Client: The target is the outer-membrane lipoprotein carrier protein from Colwelliaceae: MQTNFINQSFFRKFALTSILLPVLSLSHSMAYAVETPVNTDNATATLLSPSNEAKEHLMTKLGKLAFFSADFSQKILDSQGELLQQGSGTLAISKPNLVNWKNITPDETLIISDGNTLWFYDPFIEQASAYSLAKSIHNTPILLLTSDEPQLWQQYNVIQQNDVAASGLRFVVMPKDESSQIKKLTLTFSETDNNAVQLSEFSFQDATGQISQISLSKFNSKTEPAATLFSFSLPEGVRLEDKR

The starting binder is: MSALEQLVADFKELVDEEEAGTADQEEIKAYEQIVSDQIDERYLAGFRTPDVRMLAILLNKYRELAAAR

Structure prediction before any mutation:
């Protein structure tokens, strides 16, 4: 067994089961690297290789979305496909890197990117967290959709799927870095009139194998979202966890 | 029993020990970092489940206890 392999989960009582341990080696290796039994499927999807053509096609589609807003529904599944949570809310984006992602059900939470800071706000526990956008973009799937930096996409492989006969055009995006916390992002675009780009679904899979599936409705790419959606002011009485 | 559920249970036990004044400081500081990282990863990725909120509550409680020490 590879004892220096960091994909193992370590729990509180782990050291009690070890007989011959170097004194310091395990006490500094308490990282929860949750294993993901990723069973993506094989289903009927066409087995395609990543290609530069697929990547350029996706970048062109995303490049046509300078801004949009939508309502969403969300399902969070575990690695076995079991439903963990359903939710709903609203989403607004504006390039570059502006986001308002508001969960409404089951509980209100808010993610705002103002272009420099990524804010997470949970009013239930009266806390906000602040993250550097530049340090967080690779682990924040919605920010990947809002970037206009072409060099960002050099870090990803893109596969275009051919089996979308009924639902439109689908892309699978996977980071080249195997240590990434996001393992896969899937984007589905609807077929609409000849010049409109409409994102109908996106999903992302984390390193633990959990999948968030997000379906968009009331998609609007014609009305620019209000700029005030993309700023965050810390409310009175709210604790700030500053991680910038 | 998922790894996240187990992390919640383990950290809850450690925070109870901190409140009682019996927590191993090296152990609870290592768990603080693990819990903080798990919270951040899930907030940013949009995986905000009840277990993640429980970790955030426990982390806040630990930090209040540690600051009062």
């Amino acid at each position: 067994m590879q004892t220096n392999f960091i994909n193992q989960s370590f729990f509180r009582k782990f050291a009690l089961t070890s007989i011959l341990l170097p004194v310091l080696s395990l006490s500094h290796s308490m990282a929860y690297a949750v294993e993901t039994p990723v069973n993506t499927d094989n289903a009927t999807a066409t087995l395609l290789s990543p290609s530069n053509e697929a990547k350029e096609h996706l970048m062109t589609k995303l490049g046509k979305l300078a801004f949009f807003s939508a309502d969403f529904s969300q399902k969070i599944l575990d690695s076995q496909g079991e439903l963990l949570q359903q939710g709903s809310g609203t989403l607004a984006i504006s390039k570059p890197n502006l986001v308002n992602w508001k969960n409404i059900t089951p509980d209100e939470t808010l993610i705002i990117s103002d272009g420099n800071t990524l804010w997470f706000y949970d009013p239930f526990i009266e806390q906000a967290s602040a993250y550097s956008l530049a340090k967080s973009i690779h682990n924040t799937p919605i920010l990947l959709l809002t970037s206009d930096e072409p060099q960002l996409w050099q870090q990803y492989n893109v596969i275009q799927q051919n089996d979308v006969a009924a639902s439109g055009l689908r892309f699978v995006v996977m980071p080249k870095d195997e240590s990434s916390q996001i393992k896969k992002l899937t984007l589905t675009f609807s077929e609409t009139d000849n010049n409109a780009v409409q994102l109908s679904e996106f999903s992302f899979q984390d390193a633990t194998g959990q999948i968030s599936q997000i379906s968009l409705s009331k998609f609007n790419s014609k009305t620019e979202p209000a700029a005030t959606l993309f700023s965050f002011s810390l409310p009175e009485g709210v604790r700030l966890e500053d991680k910038r | 029993m998922s790894a996240l559920e187990q992390l919640v249970a383990d950290f809850k036990e450690l925070v109870d020990e901190e409140e009682a004044g019996t927590a191993d400081q090296e152990e609870i500081k290592a768990y603080e970092q693990i819990v903080s990282d798990q919270i951040d990863e899930r907030y940013l990725a949009g995986f905000r489940t009840p277990d993640v909120r429980m970790l955030a509550i426990l982390l806040n409680k630990y930090r209040e206890l540690a600051a009062a020490r």

Consultant: All structures and binding outcomes here are computed predictions, not measurements.

Client: Binder Glu13, in helix 1, forms a salt bridge with target Arg12. Does E13D do anything to binding?

Consultant: Not really, it is predicted to be neutral, so the parent sequence stays. The shorter Asp13 has no steady contact, and binder Glu17 also loses its bridge to Arg12, suggesting that both bridges are dispensable.

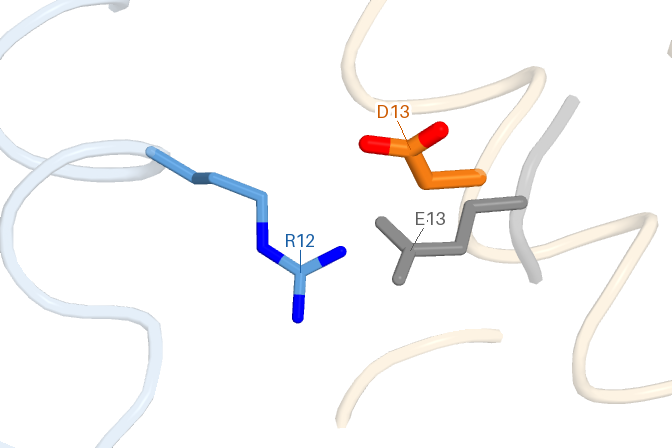
E13D beside target Arg12, with the old side chain gray, the new one orange and target residues blue. These views use one predicted model apiece and draw its polar contacts as dashes; the discussion ignores those that don't recur across predictions.

Client: Binder Ala3 has no stable partner, Gln6 rests against target Phe11, and Glu27 in helix 2 pairs with target Arg12. Is A3R+Q6M+E27W favourable?

Consultant: It is modelled as neither favourable nor harmful, and is not kept. Arg3 grazes target Pro22 and Thr208, Met6 brushes Ala15, and Trp27 lies against Lys13 and Leu16. The new packing may merely offset the lost contacts.

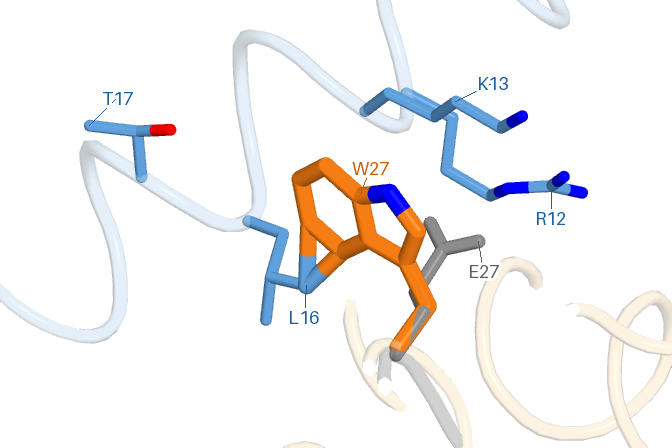
E27W with target Arg12, Lys13, Leu16 and Thr17.

Client: Does E27W alone, giving up that bridge to target Arg12, represent an improvement?

Consultant: No, predicted binding is neither better nor worse. Trp27 again meets target Lys13 and Leu16, so an acid and a large aromatic seem about equally acceptable here. Glu27 stays.

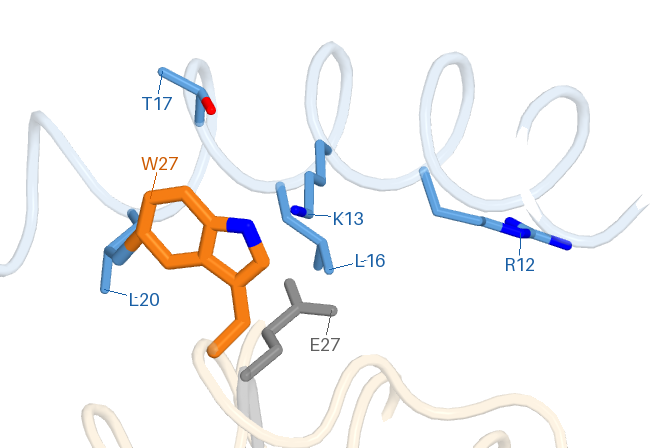
E27W with target Arg12, Lys13, Leu16 and Leu20.

Client: Binder Ala30, in helix 2, makes no lasting contact. What is the expected outcome of A30L?

Consultant: Probably unchanged binding. Leu30 reaches target Leu16, but this hydrophobic contact apparently adds little, and the parent sequence stands.

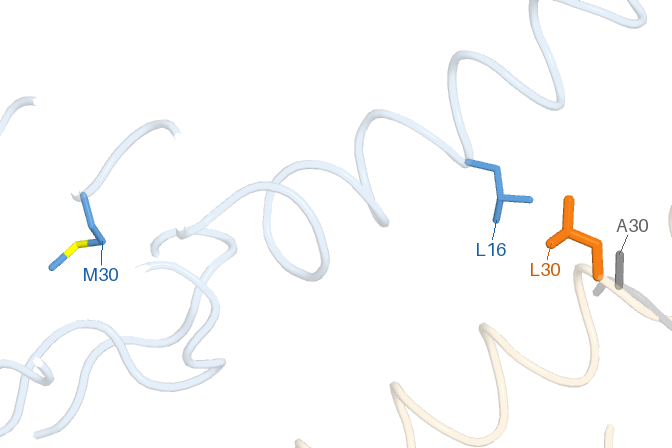
A30L with target Leu16 and Met30.

Client: Binder Gln6 and Asp10 touch target Phe11 and Arg12, while loop residue Phe47 sits against target Ile76, Phe204, Asp206, Gln210, Ile211 and Ser212. With Q6S+D10Y+F47K, does the binder hold on any differently?

Consultant: Not really, the computed hold is about the same, and the variant is set aside. Ser6 and Tyr10 have no steady partners, and Lys47 retains only Phe204 and Asp206. The binder shifts, with its Ser36, Asp37 and Asp40 gaining contacts to target Gln127, Lys243 and Phe120, which may compensate.

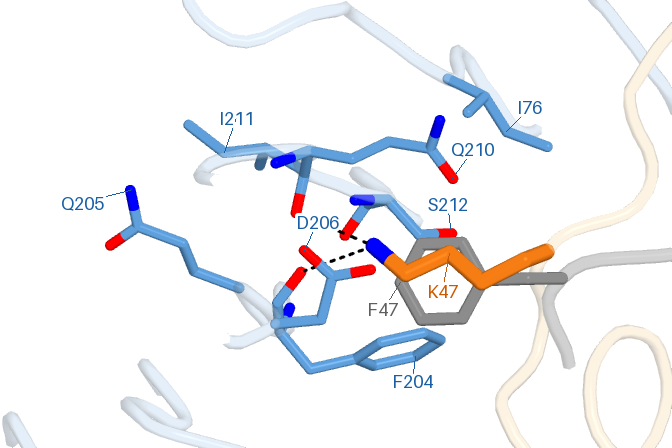
F47K with target Ile76, Phe204, Asp206 and their neighbours.

Client: Binder Tyr43, in helix 2, leans on target Phe120. Does Y43S affect binding at all?

Consultant: Yes, it is predicted to strengthen it, and Y43S enters the parent sequence. Ser43 still touches Phe120, but the binder resettles, and its Arg48 gains a salt bridge to target Asp122. A smaller side chain may let the helix seat better, despite bringing binder Asp40 near the like charge of target Glu241.

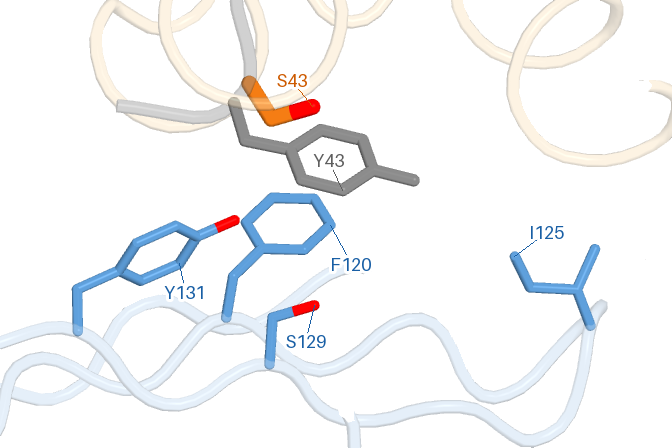
Y43S with target Phe120, Ile125, Ser129 and Tyr131.

Client: Binder Gln6 and Gln38 now lack steady partners, while Leu44 in helix 2 contacts target Leu118 and Tyr131. Is Q6S+Q38Y+L44Y a favourable change?

Consultant: No, the prediction is unfavourable, so it is dropped. Ser6 stays free, Tyr38 skims target Thr208 and Gln210, and Tyr44 adds target Asn139 and Thr140 to the leucine's partners. A bulkier, more polar ring may suit this hydrophobic patch poorly, though no single substitution can be blamed.

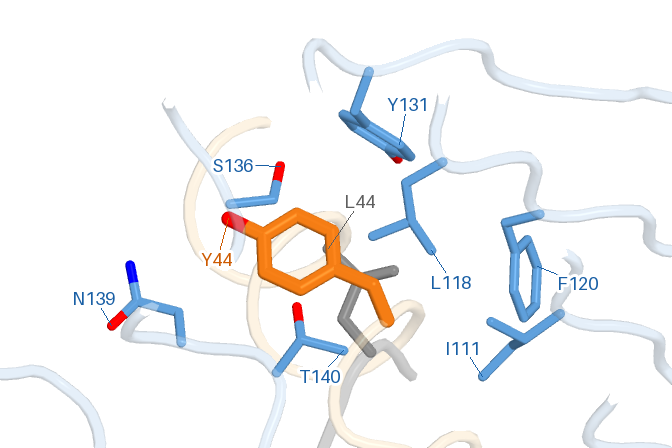
L44Y with target Leu118, Tyr131, Asn139 and Thr140.

Client: Binder Ile34, in helix 2, touches target Leu20. Is I34M an improvement?

Consultant: No, modelled binding is no better or worse, and Ile34 remains. Met34 lies against target Phe10 instead, exchanging one hydrophobic partner for another. Gains and losses elsewhere may cancel.

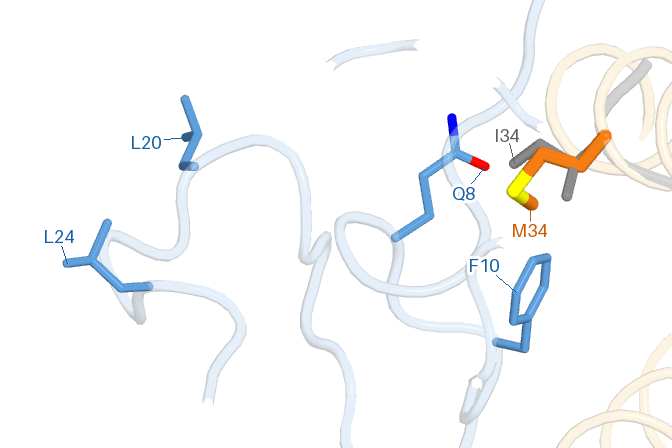
I34M with target Phe10, Leu20 and Leu24.

Client: Binder Phe47 still covers the target strands around Ile76, Phe204 and Ile211. What should I expect from F47N?

Consultant: Probably improved binding, so F47N joins Y43S in the parent sequence. Asn47 keeps the Ile76 contact and hydrogen bonds to target Gln74. Binder Arg48 gains packing against target Thr109 but loses its backbone bond to Gln85. The new polar bond and loop adjustment may outweigh the lost aromatic packing.

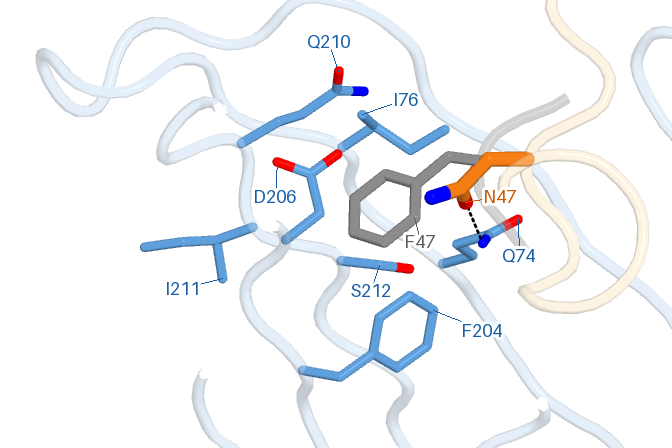
F47N with target Gln74, Ile76, Phe204 and Ile211.

Client: Binder Ala3 now contacts target Phe5, Gln33 has no stable partner, and loop residue Thr49 grazes target Ile76 and Gln85. Does A3L+Q33S+T49S change the hold?

Consultant: Yes, the binder is predicted to hold less well, and the variant is discarded. Leu3 only brushes target Thr208, Ser33 remains free, and Ser49 keeps the same faint contacts. Losing the Phe5 packing could matter, as could removing threonine's methyl group from the loop, but the effects cannot be separated.

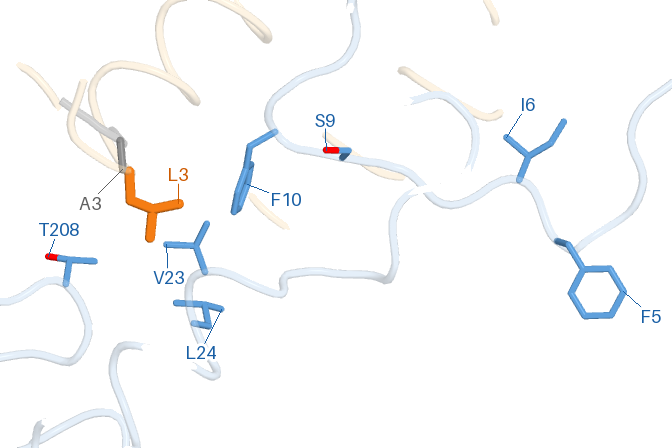
A3L with target Phe5, Thr208 and nearby residues.

Client: Binder Ser43 sits against target Phe120. Does S43T do anything to binding?

Consultant: Yes, it weakens predicted binding, so serine stays. Thr43 still meets Phe120, but the binder moves and its Arg48 loses packing against target Thr109 and Asp122. Both threonine and tyrosine fare worse than serine, which suggests there is little room here, even for an extra methyl group.

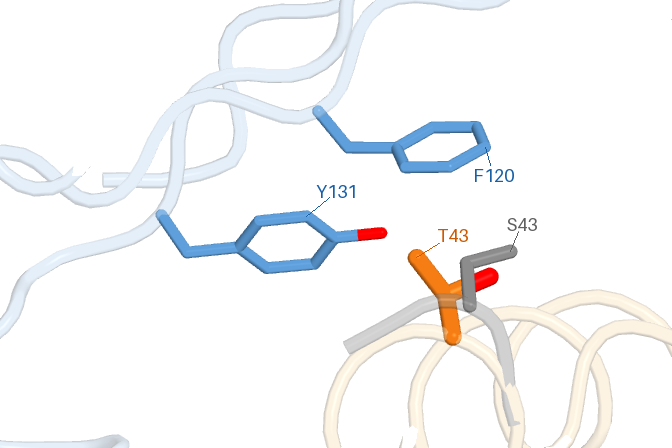
S43T with target Phe120 and Tyr131.

Client: Binder Asp37, in helix 2, has no persistent contact in this parent sequence. Is D37E favourable?

Consultant: It is computed to be neutral and is not adopted. Glu37 carries the same charge and, despite its longer reach, finds no steady partner either.

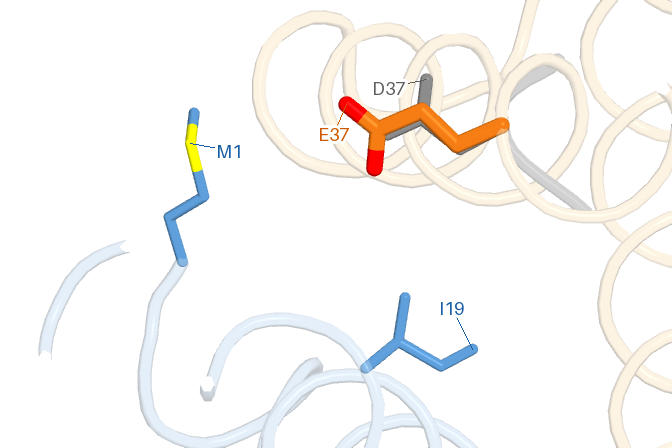
D37E with target Met1 and Ile19.

Client: Binder Glu41, also in helix 2, rests on target Gln181. Does E41I improve binding?

Consultant: No, the prediction is about level, so Glu41 stays. Ile41 touches the same glutamine, implying that this contact needs no charge. A new bridge from binder Glu13 to target Lys13 brings no evident benefit.

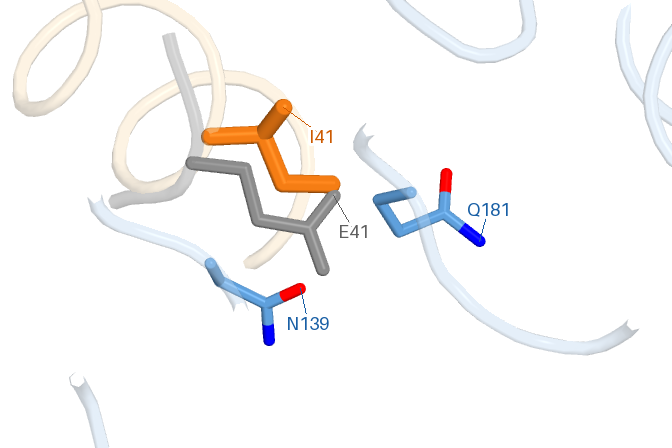
E41I with target Asn139 and Gln181.

Client: Binder Asn47 contacts target Gln74 and Ile76. Binder Arg48 lies against target Thr109 and Phe120 and bridges to Asp122, while Asn60 in helix 3 hydrogen bonds to target Gln127 and Arg239. What is the expected outcome of N47F+R48N+N60R?

Consultant: Probably improved binding, and this becomes the parent sequence. Phe47 regains its broad strand contacts, Asn48 touches the target only lightly, and Arg60 lies against target Phe124 and hydrogen bonds to its backbone. The binder repositions: its Glu32 and Asp37 bridge to target Arg239 and Lys243, and its Ser36 switches from Lys243 to Gln127. This arrangement may match charges better, but the credit belongs to the three substitutions together.

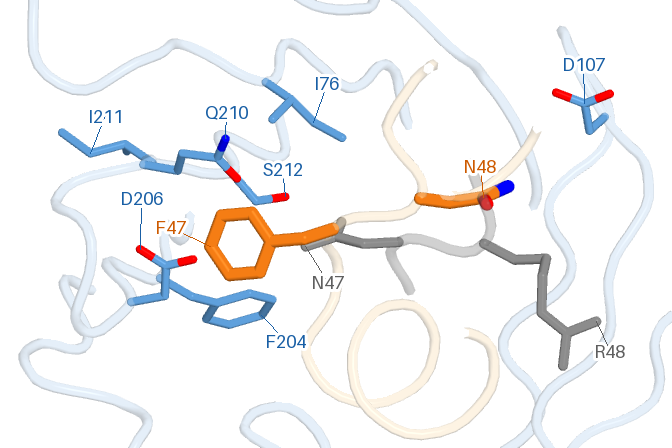
N47F+R48N with target Ile76, Asp107, Phe204 and Asp206.

Client: Binder Asp10 touches target Arg12, Asp37 now pairs with target Lys243, and Glu41 has no steady contact. Does D10E+D37E+E41I hold on any differently?

Consultant: Not really, the modelled hold is as before, so the parent sequence stands. Glu10 keeps the Arg12 contact, Glu37 scarcely reaches Lys243, and Ile41 grazes target Gln181. Binder Asp40 also loses its bridge to Lys243, so pairing with that lysine appears not to be essential.

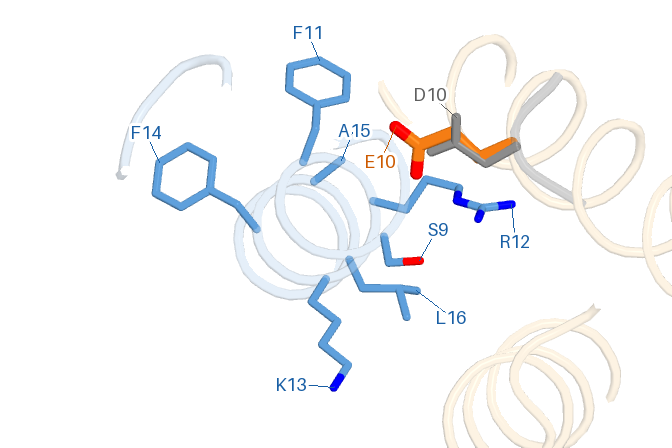
D10E with target Phe11, Arg12 and Lys13.

Client: Binder Arg60 lies against target Phe124 and bonds to its backbone. Does R60K affect binding at all?

Consultant: Not really, it is predicted to be neutral, and Arg60 stays. Lys60 makes both contacts, so either long, positively charged hydrogen bond donor seems to serve.

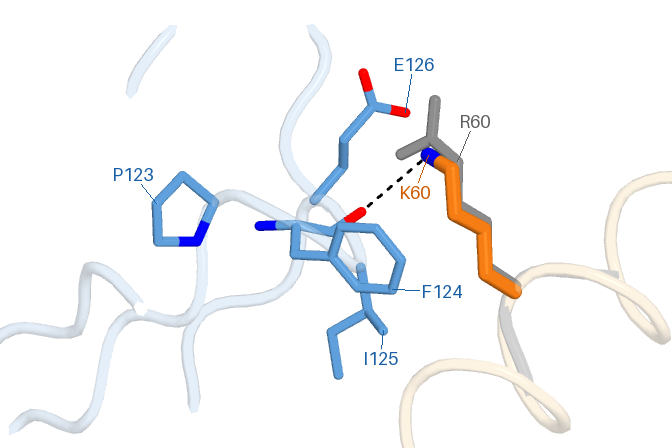
R60K with target Pro123, Phe124, Ile125 and Glu126.

Client: Which design is best overall?

Consultant: The one carrying Y43S+R48N+N60R, with position 47 back at phenylalanine. Its predicted binding is far better than the starting binder's, and its interface is modelled with confidence.

Its sequence is: MSALEQLVADFKELVDEEEAGTADQEEIKAYEQIVSDQIDERSLAGFNTPDVRMLAILLRKYRELAAAR

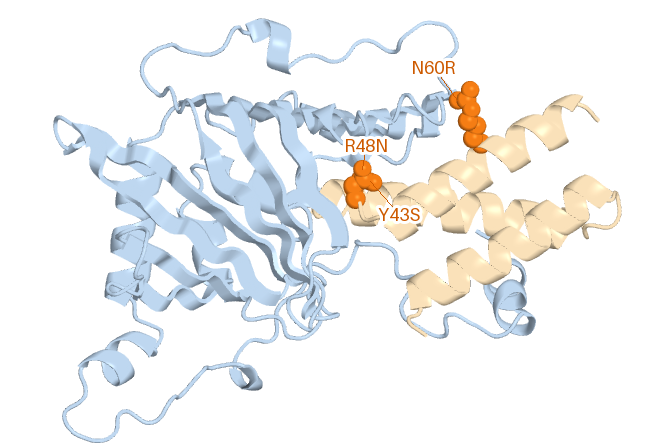
The final complex, with the target pale blue, the binder pale orange and side chains differing from the start as orange spheres.

Client: What does this target want from a binder?

Consultant: The predictions favour an interface carried by helix 2, the following loop and helix 3. The clearest preference is for a small serine at binder position 43, against target Phe120. Beside it, Leu44 covers target Ile111, Leu118, Phe120 and Tyr131, and Asp40 hydrogen bonds to target Ser129 and Tyr131.

Position 47 has two workable options. Asparagine, bonding to target Gln74, is favoured over phenylalanine alongside binder Arg48 and Asn60. Yet the best design combines Phe47, spread over target Ile76 and Phe204, with Asn48 and a long basic residue at 60 reaching target Phe124. Binder Arg42 pairs with target Asp206, and Arg53 with target Asp107 and Asp122, though no variant tests either.

The predictions argue against tyrosine or threonine at 43 and, less certainly because other substitutions accompany them, tyrosine at 44, leucine at 3 or serine at 49. Extra hydrophobic bulk near the target's N-terminal helix and adjustments to the acids around its Arg12 bring no expected gain. They favour getting the fit around target Phe120 and the neighbouring strands and loops first.